User: Which surface of Vibrio acylphosphatase does this nanobody cover? Here are the starting sequences.

Target: MASEIMMVSGVVQGVGFRYFTANECLKRSLTGYAKNLSDGRVEVVVCGSQTLIDEVYTQLEKGPRSAVVDNVTREPCELSVPTDDFRIV

Nanobody: EVQLVESGGGLVQPGGSLRLSCAASGFTYDDYVDSWVRQAPGKGLEWVSYIVSVENVTNYADSVKGRFTISRDNSKNTLYLQMNSLRAEDTASYYCARASVERFSRKVWGQGTLVTVSS

Predicted structure:
């Protein structure tokens, strides 16, 4: 069980990015959240198997077709995240 | 208590149009995502489209973009999928689903409506 925090920049708010992220995580049984930040970025926390977190990272770099993803950073995360769901904030 | 009921499926020729409806009842929360998902015979689930209730943001799978339109009528608490320029590969059972933004894995599903596109 691992947890990561990812920061996504680009045209990523109001374009379905958080819902894309939630679906990619649910496909892989990952929990966490995707949150719109006031500076225009999306903060993503994911918890689960490291291999599946790596797969989601790759999907976030692409994003949905309605988004333009400029950059995704990732770091290990110590925050506790509800283990039974994914939230869109 | 909460329920989604699809209707509007049927047999249509290639190039034709159908409008699917999904009537919602019993829901008490305002922040949700409504979606259409389809399953072709012998295939897995494929996301078709979704609409976010608060942000009014829509998105579509590439395979349907430009041909399908998702919409909502709040006065009727009903979700729609307008399907134009239908093709044989659009043949599937179409399901609507609603999820709260707080518990995204806890989706409510309708029973599905069959769309058959054949000449």
């Amino acid at each position: 069980m691992a947890s990561e925090i990812m920061m996504v920049s680009g045209v990523v708010q109001g374009v379905g990015f958080r819902y894309f992220t939630a679906n990619e995580c649910l496909k892989r049984s990952l929990t966490g959240y995707a949150k719109n930040l006031s500076d225009g970025r999306v903060e993503v926390v994911v918890c689960g198997s490291q291999t599946l977190i790596d797969e989601v990272y790759t999907q976030l770099e692409k994003g949905p077709r309605s988004a333009v993803v400029d950059n995704v950073t990732r770091e290990p995360c110590e925050l506790s995240v509800p283990t039974d769901d994914f939230r869109i904030v | 208590e909460v329920q989604l009921v699809e209707s509007g499926g049927g047999l249509v020729q290639p190039g034709g149009s159908l409008r699917l409806s999904c009537a919602a009842s019993g829901f008490t929360y305002d922040d949700y995502v409504d979606s259409w998902v389809r399953q072709a015979p012998g295939k897995g689930l494929e996301w078709v489209s979704y609409i976010v209730s608060v942000e009014n943001v829509t998105n579509y799978a590439d395979s349907v973009k430009g041909r399908f339109t998702i919409s909502r009528d709040n006065s009727k608490n009903t979700l729609y999928l307008q399907m134009n320029s239908l093709r044989a590969e659009d043949t599937a059972s179409y399901y609507c689903a609603r999820a709260s933004v707080e518990r995204f894995s806890r989706k409510v599903w309708g029973q599905g409506t069959l769309v058959t596109v054949s000449s």

Advisor: It covers a helix bearing the target's Tyr19, the loop before it, and a stretch from Asp85 to Ile88. All structures and outcomes here are computed estimates, not measurements. Numbering is sequential along each chain, not by an antibody scheme. Each round mutates the binder's template, the best design so far.

User: Can I order phenylalanine in place of Ser105 without worrying about losing binding?

Advisor: Yes, binding is predicted to improve. This CDR3 serine touches target Leu26 and hydrogen-bonds to Asp85. Phenylalanine gives up the side-chain bond but keeps the backbone one, and spreads across target Cys25, Leu26, Leu30, Thr31, Asp85 and Phe86. Covering that largely nonpolar patch probably outweighs the lost bond. This becomes the template.

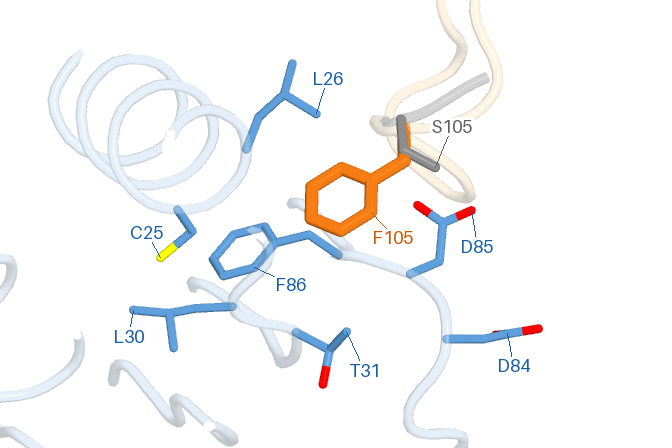
Phenylalanine (orange) in place of Ser105 (gray), with target residues including Leu26, Asp85 and Phe86 in blue. Here and below, any dashes link polar atoms that lie close in one sampled model; a bond that most other predictions lack is treated as absent in the text.

User: How would proline in place of Phe104 change the interaction?

Advisor: It is predicted to weaken it. Phe104, in CDR3, nestles between the target's helix and strand, its backbone bonding to Asp85 and Phe86. Proline, which has no amide hydrogen to donate, loses those bonds and the packing against target Asn23, Leu26 and Phe86. Phe104 stays.

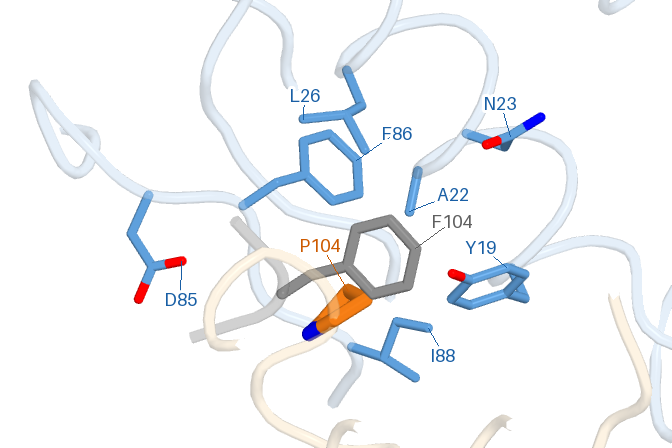
Proline in place of Phe104, with target Ala22, Leu26, Phe86 and Ile88.

User: Would isoleucine in place of Val57 compromise the binder's hold?

Advisor: Unlikely; the modelled hold stays about the same. This CDR2 valine rests on target Val15 and Gly16. Isoleucine also reaches Gly14, while binder Phe105 loses touch with target Leu30. The extra carbon brings no clear benefit, so valine remains.

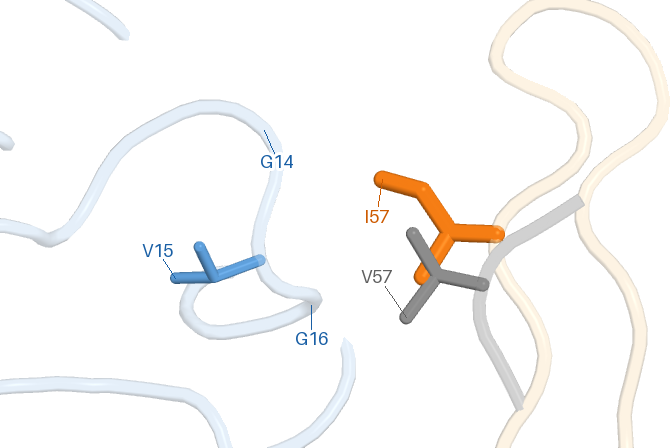
Isoleucine in place of Val57, with target Gly14, Val15 and Gly16.

User: What would you expect from aspartate in place of Val101 and arginine in place of Lys107?

Advisor: Expect stronger binding, by the prediction. Both sit in CDR3. Aspartate keeps valine's packing and backbone bond with target Ile88, and adds packing and a hydrogen bond with Tyr19. Arginine only grazes target Leu26, which lysine lay against. The new bond may help, but this round cannot separate the mutations. Both enter the template.

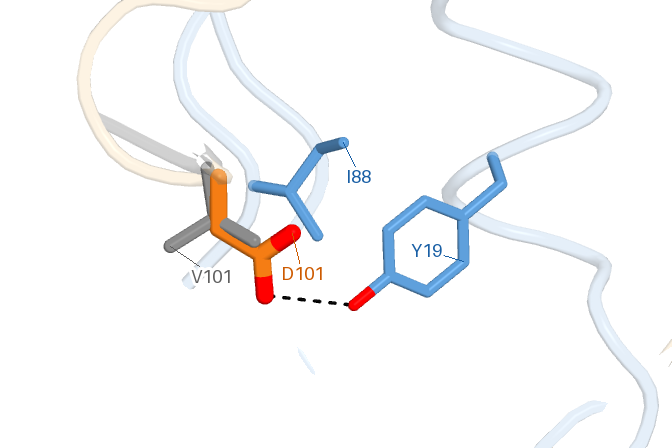
Aspartate in place of Val101, with target Tyr19 and Ile88.

User: Characterise the effect of threonine in place of Val33 and valine in place of Phe105.

Advisor: Strongly unfavourable: predicted binding suffers badly, and no reliable pose emerges. Val33, in CDR1, lies against target Tyr19, while Phe105 covers the patch around target Leu26. Making one polar and shrinking the other plausibly costs nonpolar contact, though either could be responsible. Neither is kept.

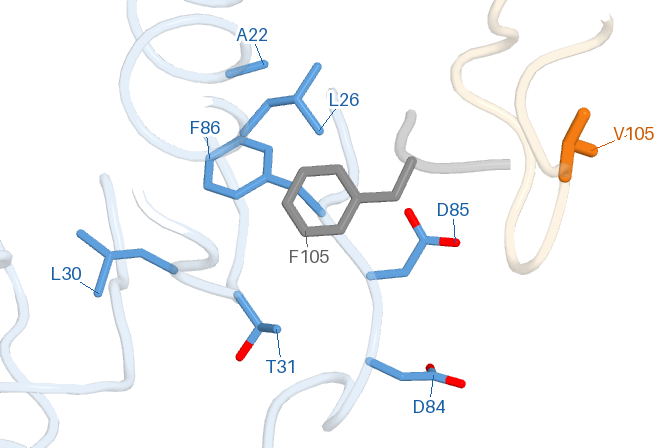
Valine in place of Phe105, laid onto the earlier pose, with target Leu26, Leu30 and Phe86.

User: Can I safely order phenylalanine in place of Tyr50 and tryptophan in place of Glu102?

Advisor: No, predicted binding drops. Without its hydroxyl, CDR2 position 50 loses a hydrogen bond to the backbone of target Phe20, and contact with Asn23, though the ring packs against Tyr19 and Phe20. In CDR3, tryptophan still touches target Arg87 but cannot form glutamate's salt bridge. Either polar loss could matter, and the template stands.

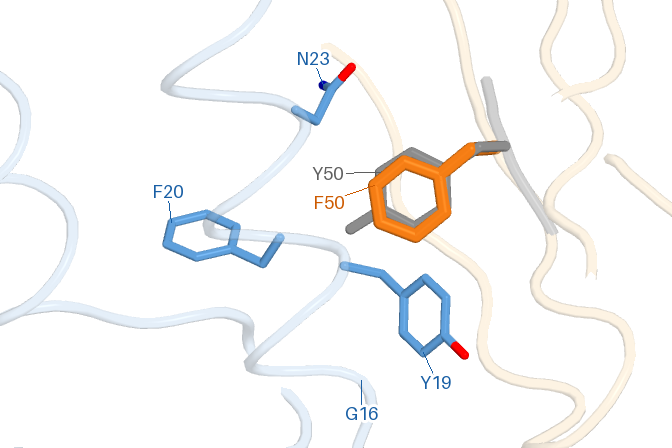
Phenylalanine in place of Tyr50, with target Tyr19, Phe20 and Asn23.

User: How would leucine in place of Tyr50 and lysine in place of Arg103 change the interaction?

Advisor: They are predicted to weaken it greatly, leaving no trustworthy pose. Leucine lacks the ring and hydroxyl that tyrosine sets against the target's helix. Lysine keeps the charge of CDR3's Arg103, but may not reproduce its salt bridge to target Asp85. The blame cannot be divided, and both are discarded.

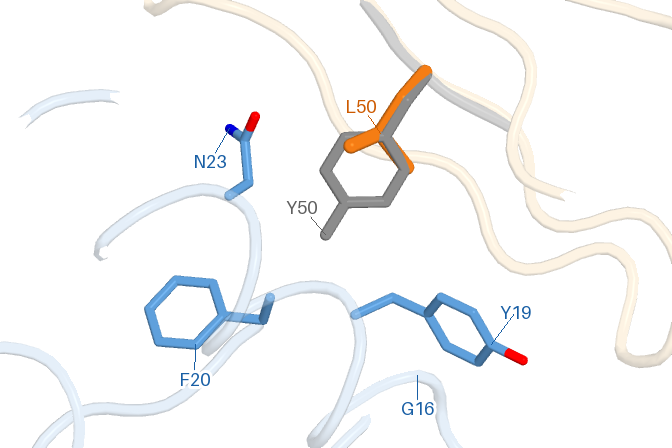
Leucine in place of Tyr50, laid onto the earlier pose, with target Tyr19, Phe20 and Asn23.

User: Would glutamine in place of Glu55 and tyrosine in place of Glu102 compromise the hold?

Advisor: Yes, the predictions suggest so. Glu55, in CDR2, forms a salt bridge with target Arg18 and bonds to the Gly16 backbone; glutamine merely touches Gly14. Tyrosine stays against target Arg87 without a salt bridge. Removing negative charges opposite arginines is a plausible cause, so both glutamates remain.

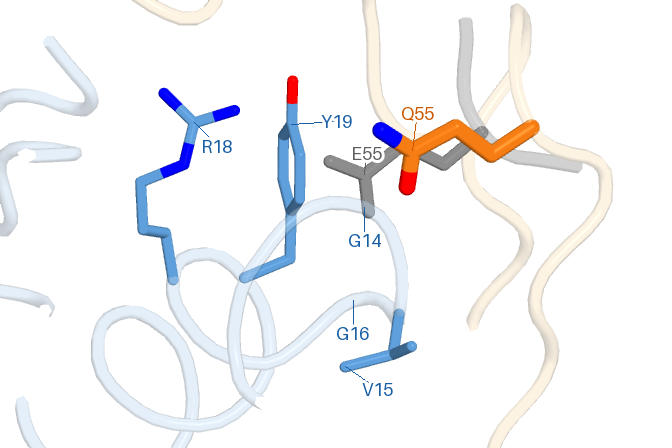
Glutamine in place of Glu55, with target Gly14, Gly16 and Arg18.

User: What would you expect from isoleucine in place of Val52 and valine in place of Asp101?

Advisor: Expect weaker binding in the model. Val52, in CDR2, lies against target Tyr19, whereas isoleucine just brushes Arg18. Valine at 101 holds on to target Ile88 but loses aspartate's bond and packing with Tyr19. Both mutations withdraw from that tyrosine, which may explain the decline. Neither carries forward.

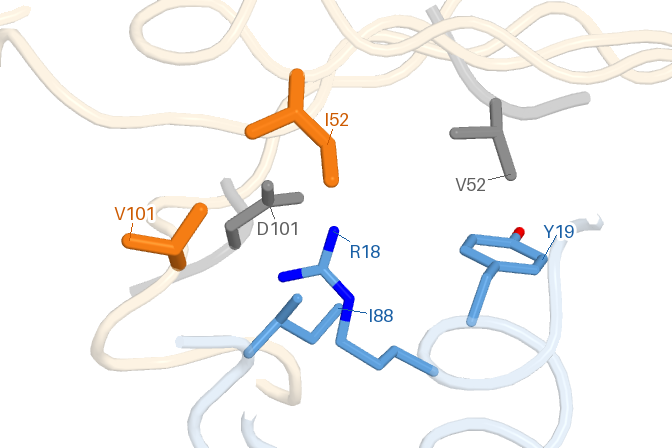
Valine in place of Asp101 and isoleucine in place of Val52, with target Arg18, Tyr19 and Ile88.

User: Characterise the effect of lysine in place of Tyr50.

Advisor: Very unfavourable: computed binding falls sharply, with no dependable pose. This lone mutation shows that position 50 matters. A flexible, charged chain probably cannot replace an aromatic ring against target Tyr19 and Asn23. Tyrosine stays.

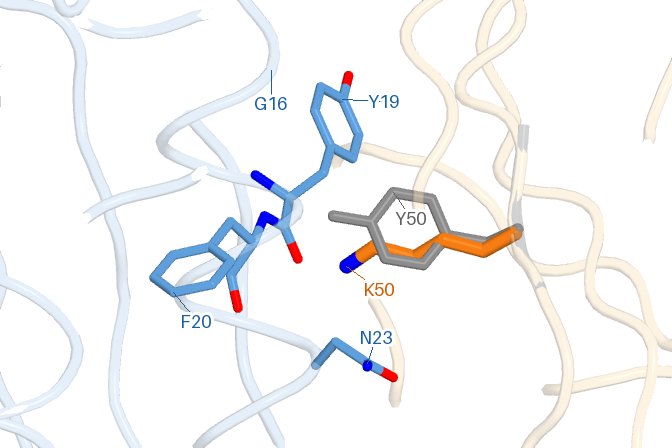
Lysine in place of Tyr50, laid onto the earlier pose, with target Tyr19, Phe20 and Asn23.

User: Can I order isoleucine in place of Asp101 and threonine in place of Glu102 without losing binding?

Advisor: No, predicted binding drops steeply, and the binder finds no convincing placement. Isoleucine cannot make aspartate's hydrogen bond to target Tyr19, nor threonine the salt bridge to Arg87. Adjacent branched side chains might also distort CDR3. The template is unchanged.

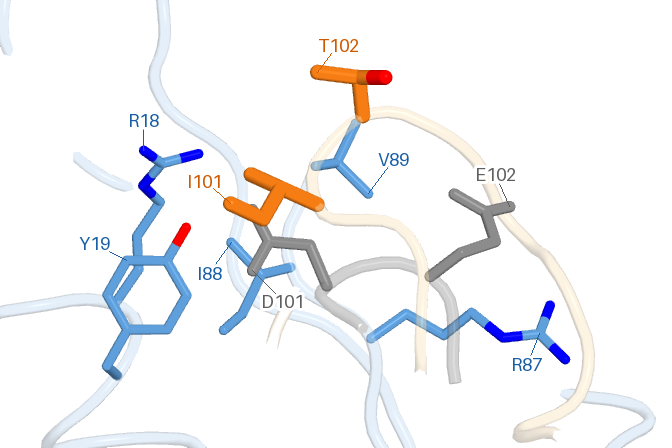
Isoleucine in place of Asp101 and threonine in place of Glu102, with target Tyr19, Arg87 and Ile88.

User: How would methionine in place of Val33 and histidine in place of Arg103 change the interaction?

Advisor: They are predicted to strengthen it greatly. The longer methionine keeps valine's contact with target Tyr19 and reaches Asn23. Histidine trades the salt bridge to target Asp85 for a hydrogen bond. Binder Asp31 now packs against and bonds to Tyr19, while binder Tyr50 and Glu55 leave it, and Tyr50 loses its backbone bond to target Phe20. A better seating of CDR1 may be responsible, but neither mutation is isolated. The pair joins the template.

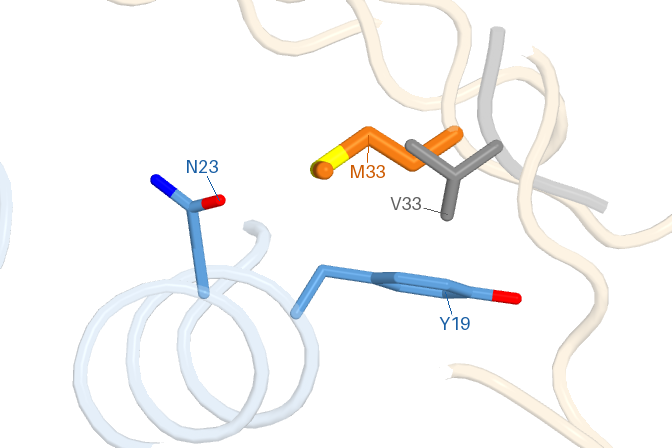
Methionine in place of Val33, with target Tyr19 and Asn23.

User: Would methionine in place of Phe104 compromise the hold?

Advisor: Yes, the modelled hold loosens. Methionine preserves the backbone bonds to target Asp85 and Phe86 but misses Asn23 and Leu26. Binder Met33 also loses target Asn23. A broad ring apparently fills this space better than a slender chain, so phenylalanine stays.

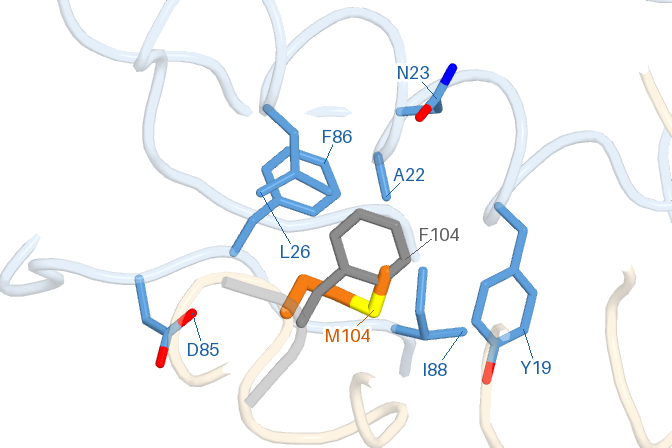
Methionine in place of Phe104, with target Asn23, Leu26 and Phe86.

User: What would you expect from tyrosine in place of Phe104 and tyrosine in place of Arg107?

Advisor: Expect much weaker predicted binding. Tyr104 loses phenylalanine's packing and backbone bonds, only skimming target Asp85 and Phe86. Tyr107 keeps arginine's contact with target Leu26 and bonds to Asn23, while binder Phe105 shifts onto target Tyr19 and Ile88. The hydroxyl at 104 may not fit, though either mutation could drive the rearrangement. Both are dropped.

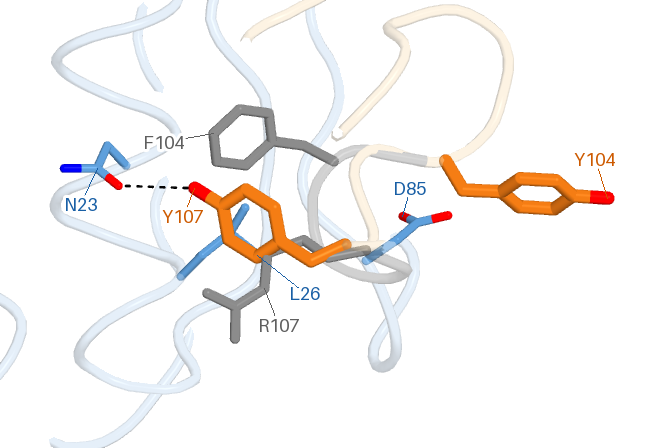
Tyrosines in place of Phe104 and Arg107, with the old binder laid onto the new pose, beside target Asn23, Leu26 and Asp85.

User: Characterise the effect of methionine in place of Tyr32.

Advisor: Highly unfavourable: predicted binding suffers heavily. Tyr32, in CDR1, bonds to target Tyr19 through its backbone. Methionine makes no lasting contact, and binder Asp31 also lets go of Tyr19, although binder Glu55 and Asp101 return to it. The ring may therefore support the loop's shape. Tyr32 stays.

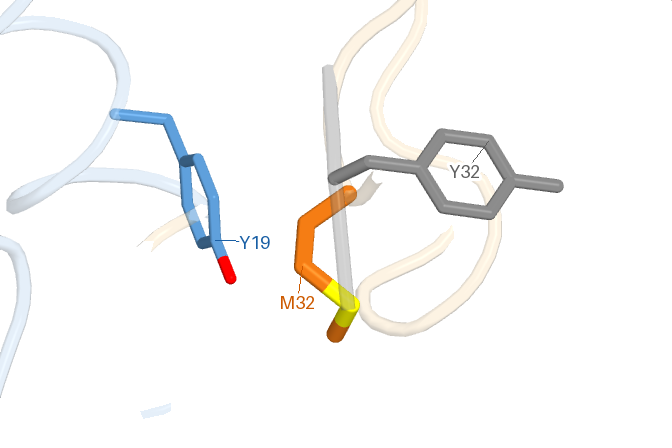
Methionine in place of Tyr32, with target Tyr19.

User: Can I safely order arginine in place of His103 and valine in place of Phe104?

Advisor: No, binding is expected to fall a long way. Arginine touches target Asp85 without histidine's hydrogen bond. Valine keeps the backbone bonds but no longer reaches target Tyr19, Asn23 or Ile88, and CDR1 loses contacts too. An underfilled pocket would fit the other results at 104, though arginine may contribute. The template stands.

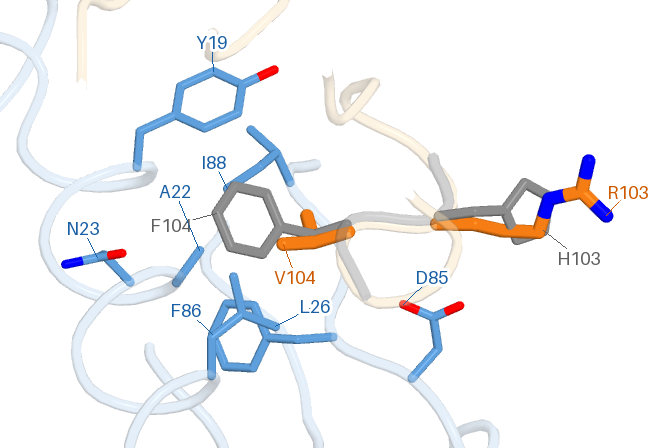
Valine in place of Phe104 and arginine in place of His103, with target Tyr19, Asp85 and Ile88.

User: How would alanine in place of Ser100 change the interaction?

Advisor: It is predicted to weaken it. This CDR3 serine hardly meets target Tyr19, alanine makes no stable contact, and binder Glu55 loses a bond to the backbone of target Val15. These contacts do not really explain the decline. Serine remains.

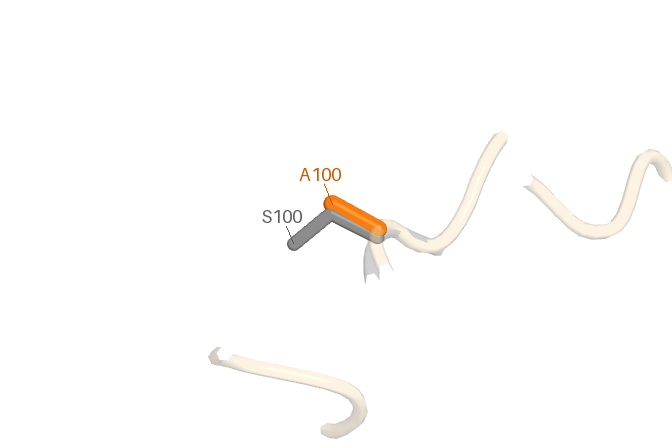
Alanine in place of Ser100, with no target residue close enough to draw.

User: Which design is best overall?

Advisor: The template from round twelve, carrying Met33, Asp101, His103, Phe105 and Arg107. Its modelled interface is confident, and its predicted binding far exceeds that of the start.

Final sequence: EVQLVESGGGLVQPGGSLRLSCAASGFTYDDYMDSWVRQAPGKGLEWVSYIVSVENVTNYADSVKGRFTISRDNSKNTLYLQMNSLRAEDTASYYCARASDEHFFRRVWGQGTLVTVSS

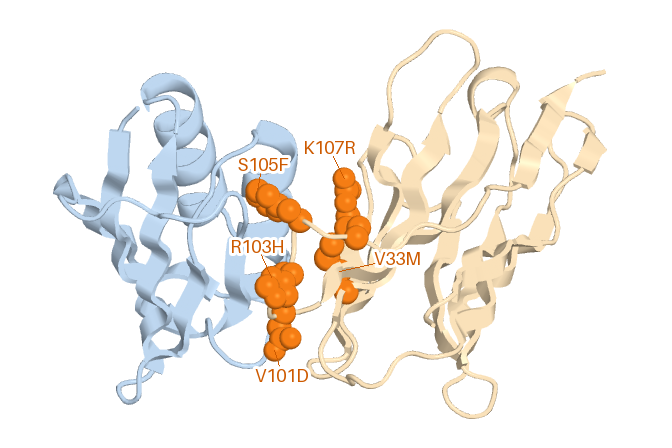
The final complex, with the target pale blue, the binder pale orange and the mutated side chains as orange spheres.

User: What does this target want from a binder?

Advisor: The predictions favour phenylalanine at binder position 104, between the target's helix and strand, and another at 105, over target Leu26, Leu30 and Phe86. The CDR3 backbone should bond to target Asp85, Phe86 and Ile88. Around target Tyr19 and Asn23, they favour Asp31, Met33, Tyr50 and Val52, with Tyr32 probably supporting CDR1. They also favour acidic residues at 55, facing target Arg18, and at 101 and 102, plus histidine at 103 facing target Asp85, although these, like Met33 and Val52, are only varied in pairs.

They argue against shrinking Phe104 or making it proline, putting lysine at 50, or stripping those acidic side chains. Even Tyr32 and Ser100, whose side chains scarcely meet the target, appear best left alone.